The target is a DUF6471 domain-containing protein from Cellvibrionaceae.

Target sequence: MSERYKDPVMQEVIRRTIRAAMVEENIGYRELSDRLAKAGVQQKESTLRTKISTGIMTSSLFLHLLHATKVRTLDMAALMMKYQNLSDEIMDD

Starting minibinder sequence: QRERLRELLRELLREAGIAPEAEEELVEDFMAALEERAGMSPEEAVEDFLAEMKEEDPTGDIVEIIEEFLERLRRERQ

Modelled complex:
């Protein structure tokens, strides 16, 4: 497997961030795909599911997803706390 | 069969370091994507999904993951 995606801890942070935003906005992947399409960002529902569930995506798509789910701010201190907590859990395995 | 596909996917996700709680969700999402391709063999469904992903992200890390899954699926059938 390629070494490009060997940052699974940050990928999980990304997954949780977008999933939480979808819950707050009460939308599923179909609506999310539709919103992206209206903004000119063509992402099929099925591939979008995989990208969000893996946390593997381009930085540009990540920003579009934040916009489409109406996230207005990111608390970097909170995000890095999640990162550290997850990193500690993986090391305990 | 469907259970065998799930086991292969779990193995791949664990090797990739995906968090355990994300693992089951990904298995469900991927199986749902394959199910939408009714009438295709598992290998054909994965190949079709890979083609869709490449259209959007031709050189992304996600493509490499799906390619690895397809390779393992093909090996199991040998």
């Amino acid at each position: 497997m390629s070494e490009r995606y060997k940052d699974p801890v940050m990928q999980e942070v990304i997954r949780r961030t977008i999933r939480a935003a979808m819950v707050e906005e009460n939308i599923g992947y179909r609506e999310l795909s539709d919103r992206l399409a209206k903004a000119g960002v063509q992402q099929k529902e099925s591939t979008l599911r995989t990208k969000i569930s893996t946390g593997i995506m381009t930085s540009s798509l990540f920003l579009h997803l934040l916009h489409a789910t109406k996230v207005r701010t990111l608390d970097m201190a909170a995000l890095m706390m999640k990162y550290q907590n997850l990193s500690d859990e993986i090391m305990d395995d | 069969q469907r259970e065998r596909l799930r086991e292969l996917l779990r193995e791949l996700l664990r090797e990739a370091g995906i968090a355990p709680e994300a693992e089951e969700e990904l298995v469900e999402d991927f199986m749902a994507a394959l199910e939408e391709r009714a009438g295709m063999s598992p290998e054909e469904a994965v190949e079709d999904f890979l083609a869709e992903m490449k259209e959007e992200d031709p050189t992304g890390d996600i493509v490499e993951i799906i390619e690895e899954f397809l390779e393992r699926l093909r090996r199991e059938r040998q």

All structures and binding outcomes described here were predicted from models of the complex, and none was measured.

Leu12Ala + Phe49Tyr + Thr59Ser + Ile65Met ranked lower than the starting design, which remained the reference, the best design so far. Binder Phe49 had rested against target Ser46 and Thr47, and Ile65 against target Tyr5, while Leu12 and Thr59 only grazed the target. The new complex could not be modeled reliably, and no single change could be blamed.

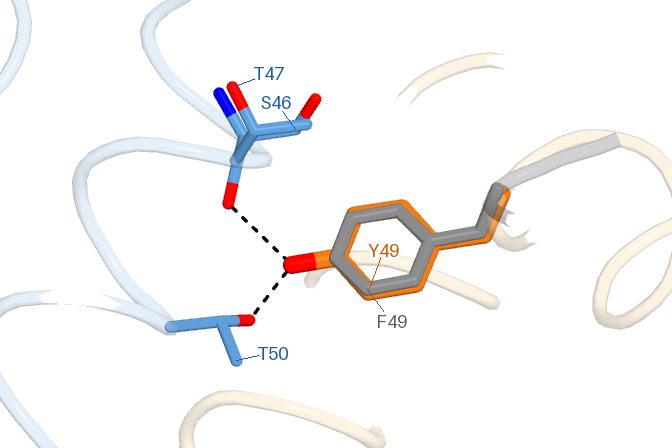
Phe49Tyr near target Ser46, Thr47 and Thr50, with the old side chain in gray, the new one in orange and target residues in blue. Throughout, dashed lines are the polar contacts of just the one model drawn; the text goes by what most predictions agree on, which may be fewer bonds.

Leu12Val + Phe49Asp also underperformed in silico. It shortened a side chain that brushed target Met1 and replaced the ring on target Ser46 and Thr47 with a small, charged group. Lost packing may have mattered, but the binder's placement was too uncertain to tell.

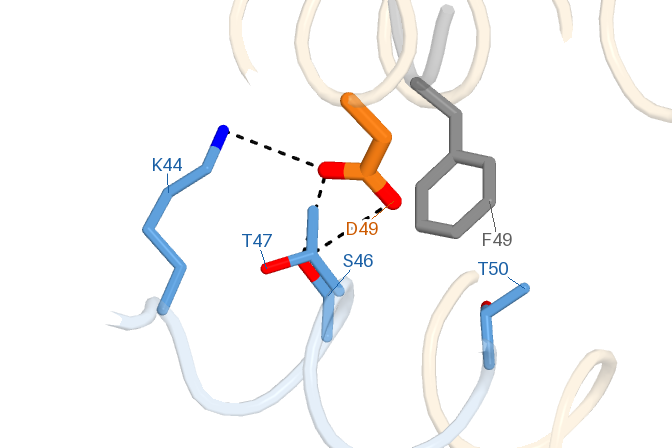
Phe49Asp beside target Lys44, Ser46, Thr47 and Thr50.

With Glu56Lys, predicted binding was reduced. The binder's glutamate had packed against target Gln43 and Thr47, hydrogen-bonded to Thr47 and the Lys44 backbone, and formed a salt bridge with Lys51. No dependable binding position emerged, plausibly because lysine cannot accept those hydrogen bonds and would repel target Lys51.

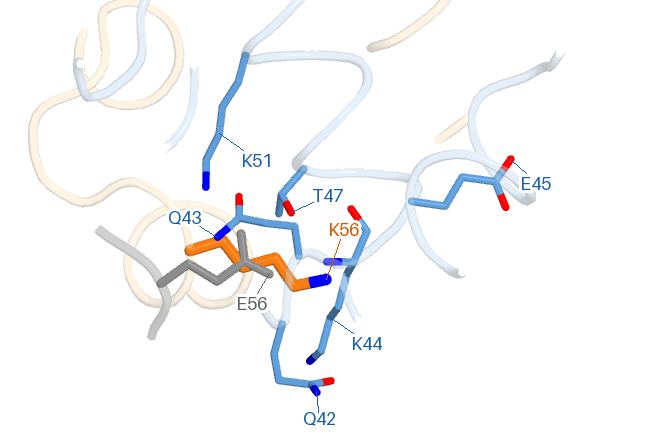
Glu56Lys laid onto the earlier design's pose, near target Gln43, Lys44, Thr47 and Lys51.

Phe49Tyr alone ranked lower. One added hydroxyl on the ring facing target Ser46 and Thr47 was enough to leave the model unsure where the binder sat. This suggested little room for a longer side chain in binder helix 3 at this point.

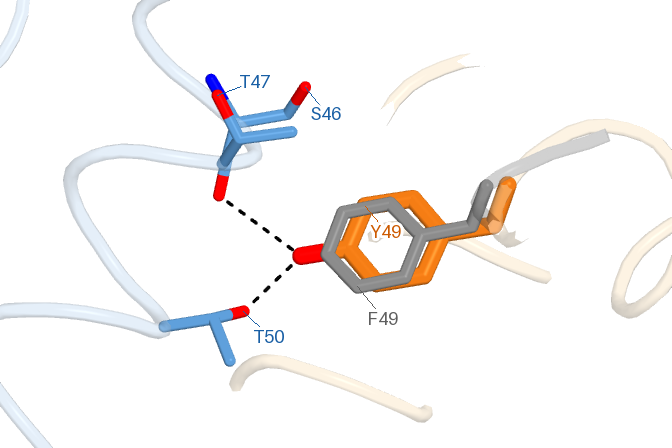
Phe49Tyr next to target Ser46, Thr47 and Thr50.

Asp57Pro underperformed the reference in silico and gave no trustworthy complex. The aspartate, in the binder loop after helix 3, had paired with target Lys51. Proline removed that charge and restricted the backbone, and either effect could have been responsible.

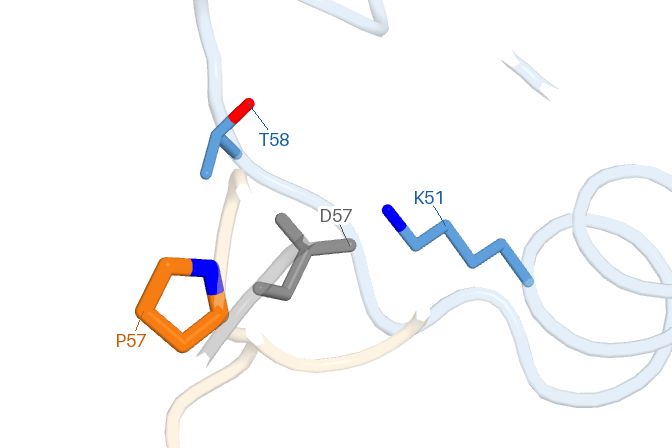
Asp57Pro with target Lys51 and Thr58.

Ala19Tyr + Phe49His improved predicted binding and became the reference. In the binder's first loop, Ala19 had reached only target Glu12, whereas tyrosine also lay against Leu86 and Ile90 and hydrogen-bonded to Glu89. His49 kept the packing on target Ser46 and Thr47 and added a hydrogen bond to Thr50. A compact polar ring may suit this hydroxyl-rich patch where tyrosine and aspartate had not, although the gain belonged to the two changes together.

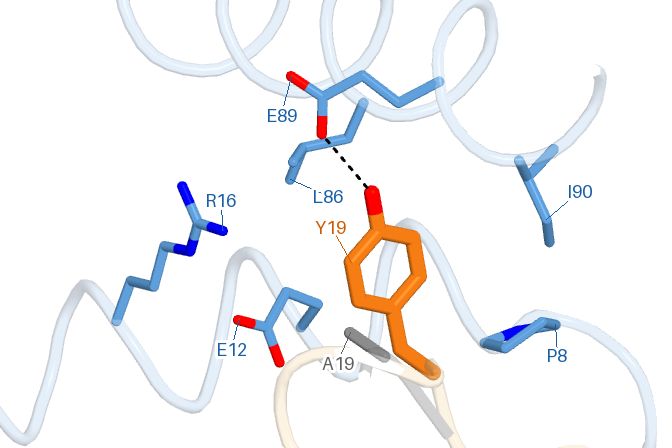
Ala19Tyr among target Pro8, Glu12, Leu86, Glu89 and Ile90.

Leu5Val + Leu26Ala + Asp29Ala + Glu76Ala ranked higher and was carried forward. Binder positions 5 and 76 had no lasting target contact before or after. In helix 2, Ala26 retained leucine's contact with target Ser53 but not with Thr54. Ala29 gave up a salt bridge to target Arg19 and a hydrogen bond to Ser53, resting against Arg49 instead. Binder Glu25 and Phe30 gained packing on target Ser53 and Thr50, respectively, so smaller side chains may have let the helix settle closer. No change was tested separately.

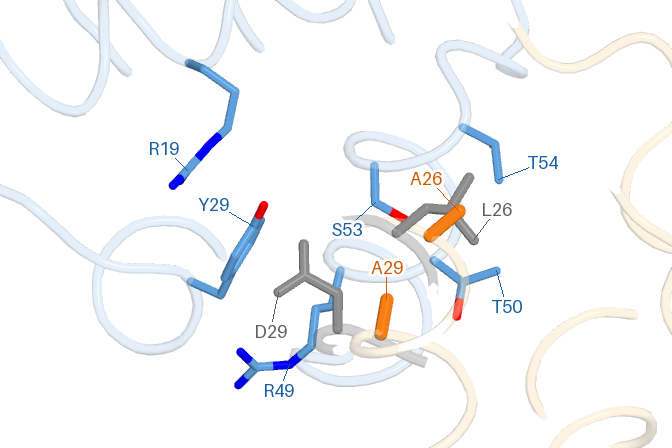
Asp29Ala and Leu26Ala facing target Arg19, Arg49, Ser53 and Thr54.

Predicted binding fell with Ala29Lys. The lysine lay against target Ser53 rather than Arg49, and although binder Glu36 gained a salt bridge to that arginine, binder Glu64 lost its own to target Arg4. A long, positive side chain was probably a poor match for a surface already carrying arginines.

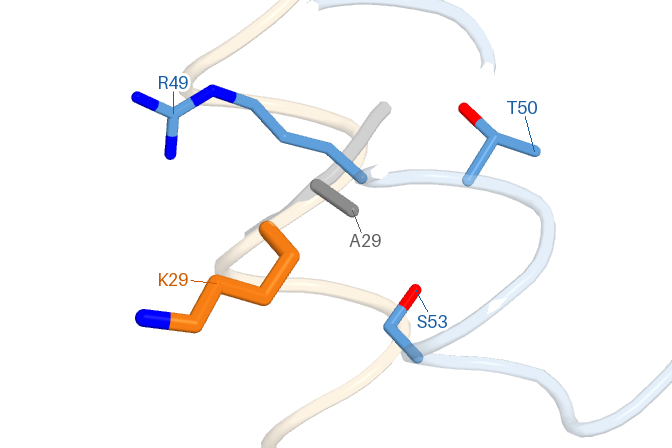
Ala29Lys near target Arg49, Thr50 and Ser53.

Phe30Ser ranked below the reference. The binder's phenylalanine had covered target Thr50, which serine hardly reached, and contacts with target Met1 and Ser53 disappeared elsewhere. The ring probably supplied nonpolar packing and helped hold helix 2 in place.

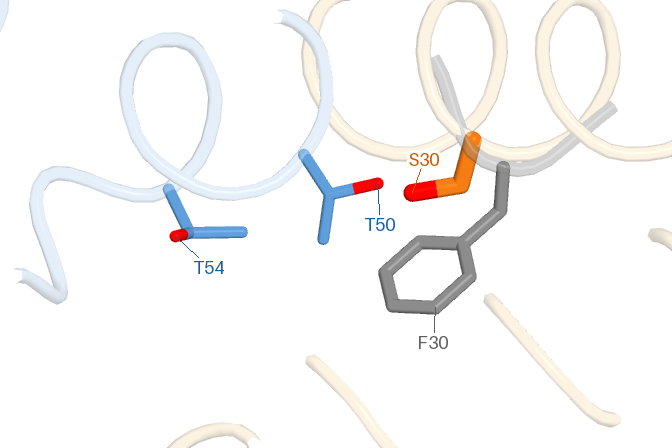
Phe30Ser opposite target Thr50 and Thr54.

Tyr19Asn + Arg37His reduced predicted binding. In the reference, binder Tyr19 spanned target Pro8, Val9, Glu12, Leu86 and Ile90 and hydrogen-bonded to Glu89. Asparagine kept only Glu12, much like the original alanine. Binder position 37 lost just a faint contact with target Ser46, making the missing ring the likelier cause, though this was not isolated.

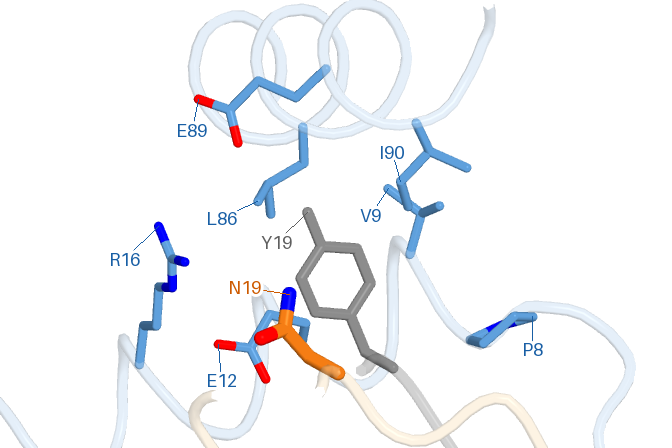
Tyr19Asn with target Pro8, Val9, Glu12, Leu86, Glu89 and Ile90.

Glu56Lys, now made in the current reference, ranked far lower. The glutamate's bonds to target Lys44, Thr47 and Lys51 were again at stake, and again the binder could not be placed with confidence. The intervening changes had not made this charge reversal tolerable.

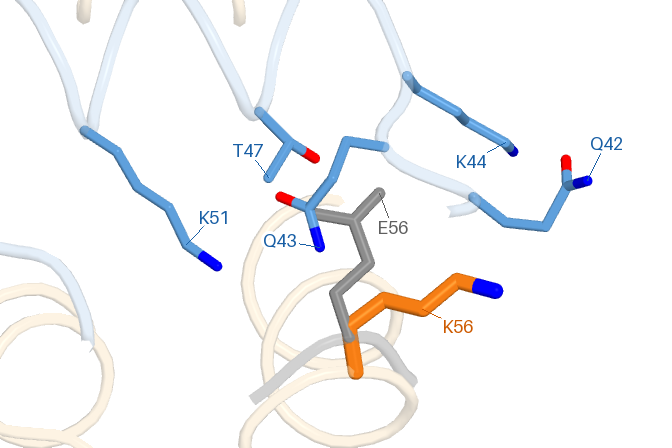
Glu56Lys beside target Gln43, Lys44, Thr47 and Lys51.

Glu56Leu also underperformed in silico by a wide margin. Leucine still touched target Thr47 but made neither the hydrogen bonds nor the salt bridge, and binder His49 shifted from target Ser46 and Thr47 toward Thr50. Since a neutral side chain fared badly too, the site seemed to need glutamate's polar interactions, beyond simply avoiding a positive charge.

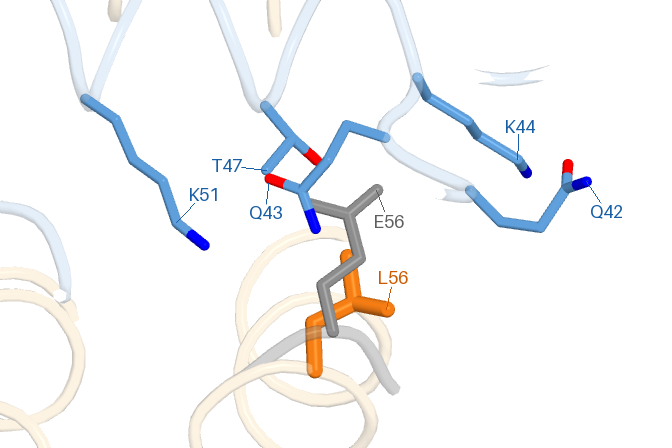
Glu56Leu near target Gln43, Lys44, Thr47 and Lys51.

Gly60Pro outperformed the reference in silico and replaced it. At the start of binder helix 4, glycine had made no stable contact, and proline only brushed target Arg4. Binder Glu36 gained a hydrogen bond to target Ser46 and binder Thr59 met target Met57, while Glu56 lost its salt bridge to target Lys51. Proline often suits a helix's first turn, so a stiffer backbone may explain more than these mixed contacts did.

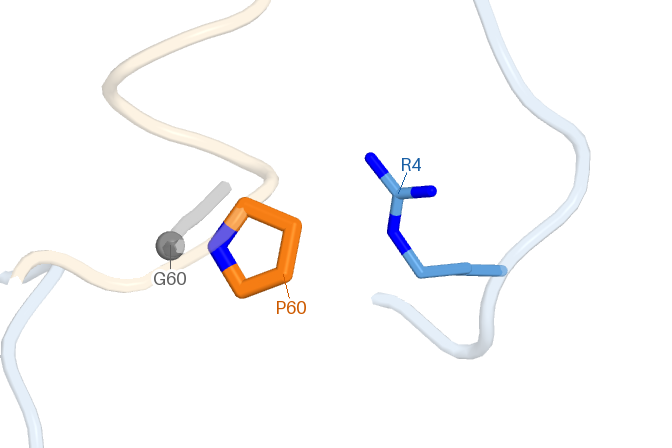
Gly60Pro next to target Arg4.

Predicted binding improved again with Thr59Ser, previously tried only alongside other changes, and it was kept. In the binder loop, threonine had touched target Ile56, Met57 and Thr58, whereas serine touched only Met57. The salt bridge from binder Glu56 to target Lys51 returned, and binder Tyr19 gained a hydrogen bond to the backbone of target Leu86. Dropping a methyl group may have eased the fit.

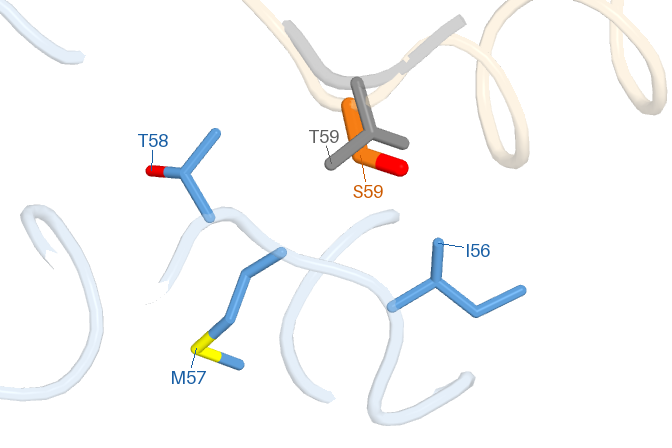
Thr59Ser alongside target Ile56, Met57 and Thr58.

Glu21Gln left predicted binding essentially unchanged and was not retained. The glutamate, in binder helix 2, had sat close to the like charge of target Glu12. Glutamine removed that repulsion but only skimmed target Glu12, Arg15, Arg16 and Glu89, so neutralizing the position was apparently not enough.

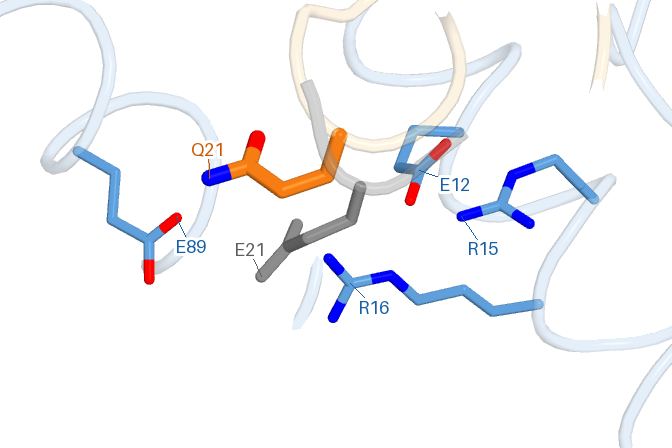
Glu21Gln among target Glu12, Arg15, Arg16 and Glu89.

Glu21Ala ranked higher and became the reference. Alanine likewise removed the repulsion and made only light contact with target Glu12, Arg15 and Arg16. Binder Tyr19 gained packing on target Pro8, and His49 a hydrogen bond to target Ser46, while a few polar contacts elsewhere were lost. Given the glutamine result, alanine's small size or its preference for helices probably contributed.

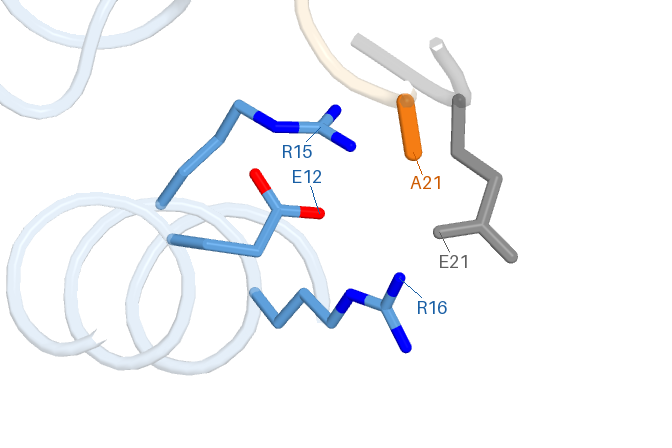
Glu21Ala facing target Glu12, Arg15 and Arg16.

This design was the best overall, ranking far higher than the start, with a confidently predicted interface. It carried Leu5Val + Ala19Tyr + Glu21Ala + Leu26Ala + Asp29Ala + Phe49His + Thr59Ser + Gly60Pro + Glu76Ala.

Final sequence: QRERVRELLRELLREAGIYPAAEEEAVEAFMAALEERAGMSPEEAVEDHLAEMKEEDPSPDIVEIIEEFLERLRRARQ

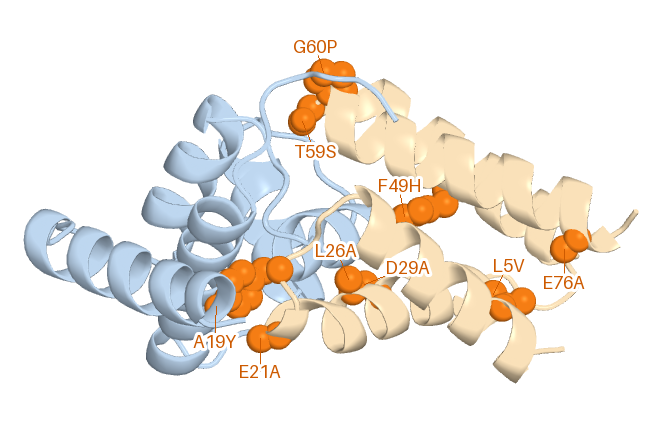
The whole final complex, with the target in pale blue, the binder in pale orange and side chains that differ from the start as orange spheres.

The predictions favored a binder with glutamate at 56 to engage target Lys44, Thr47 and Lys51, and phenylalanine at 30 to cover target Thr50. Tyrosine at 19, reaching target Leu86, Glu89 and Ile90, and histidine at 49, bonding to target Ser46 and Thr50, were favored as a pair. Small residues suited binder helix 2, with alanine at 21 and, as part of a group of changes, at 26 and 29. Serine at 59 and proline at 60 suited the entry to helix 4.

In the final model, binder Met53 and Ile62 added nonpolar packing around target Thr50. Acidic side chains met the target's basic ones, with binder Glu25 at Arg15 and Arg19, and binder Asp61 and Glu64 at Arg4. The predictions argued against lysine or leucine at binder position 56, lysine at 29, serine at 30, proline at 57 and tyrosine at 49. Less directly, they also disfavored aspartate at 49 and loss of the ring at 19.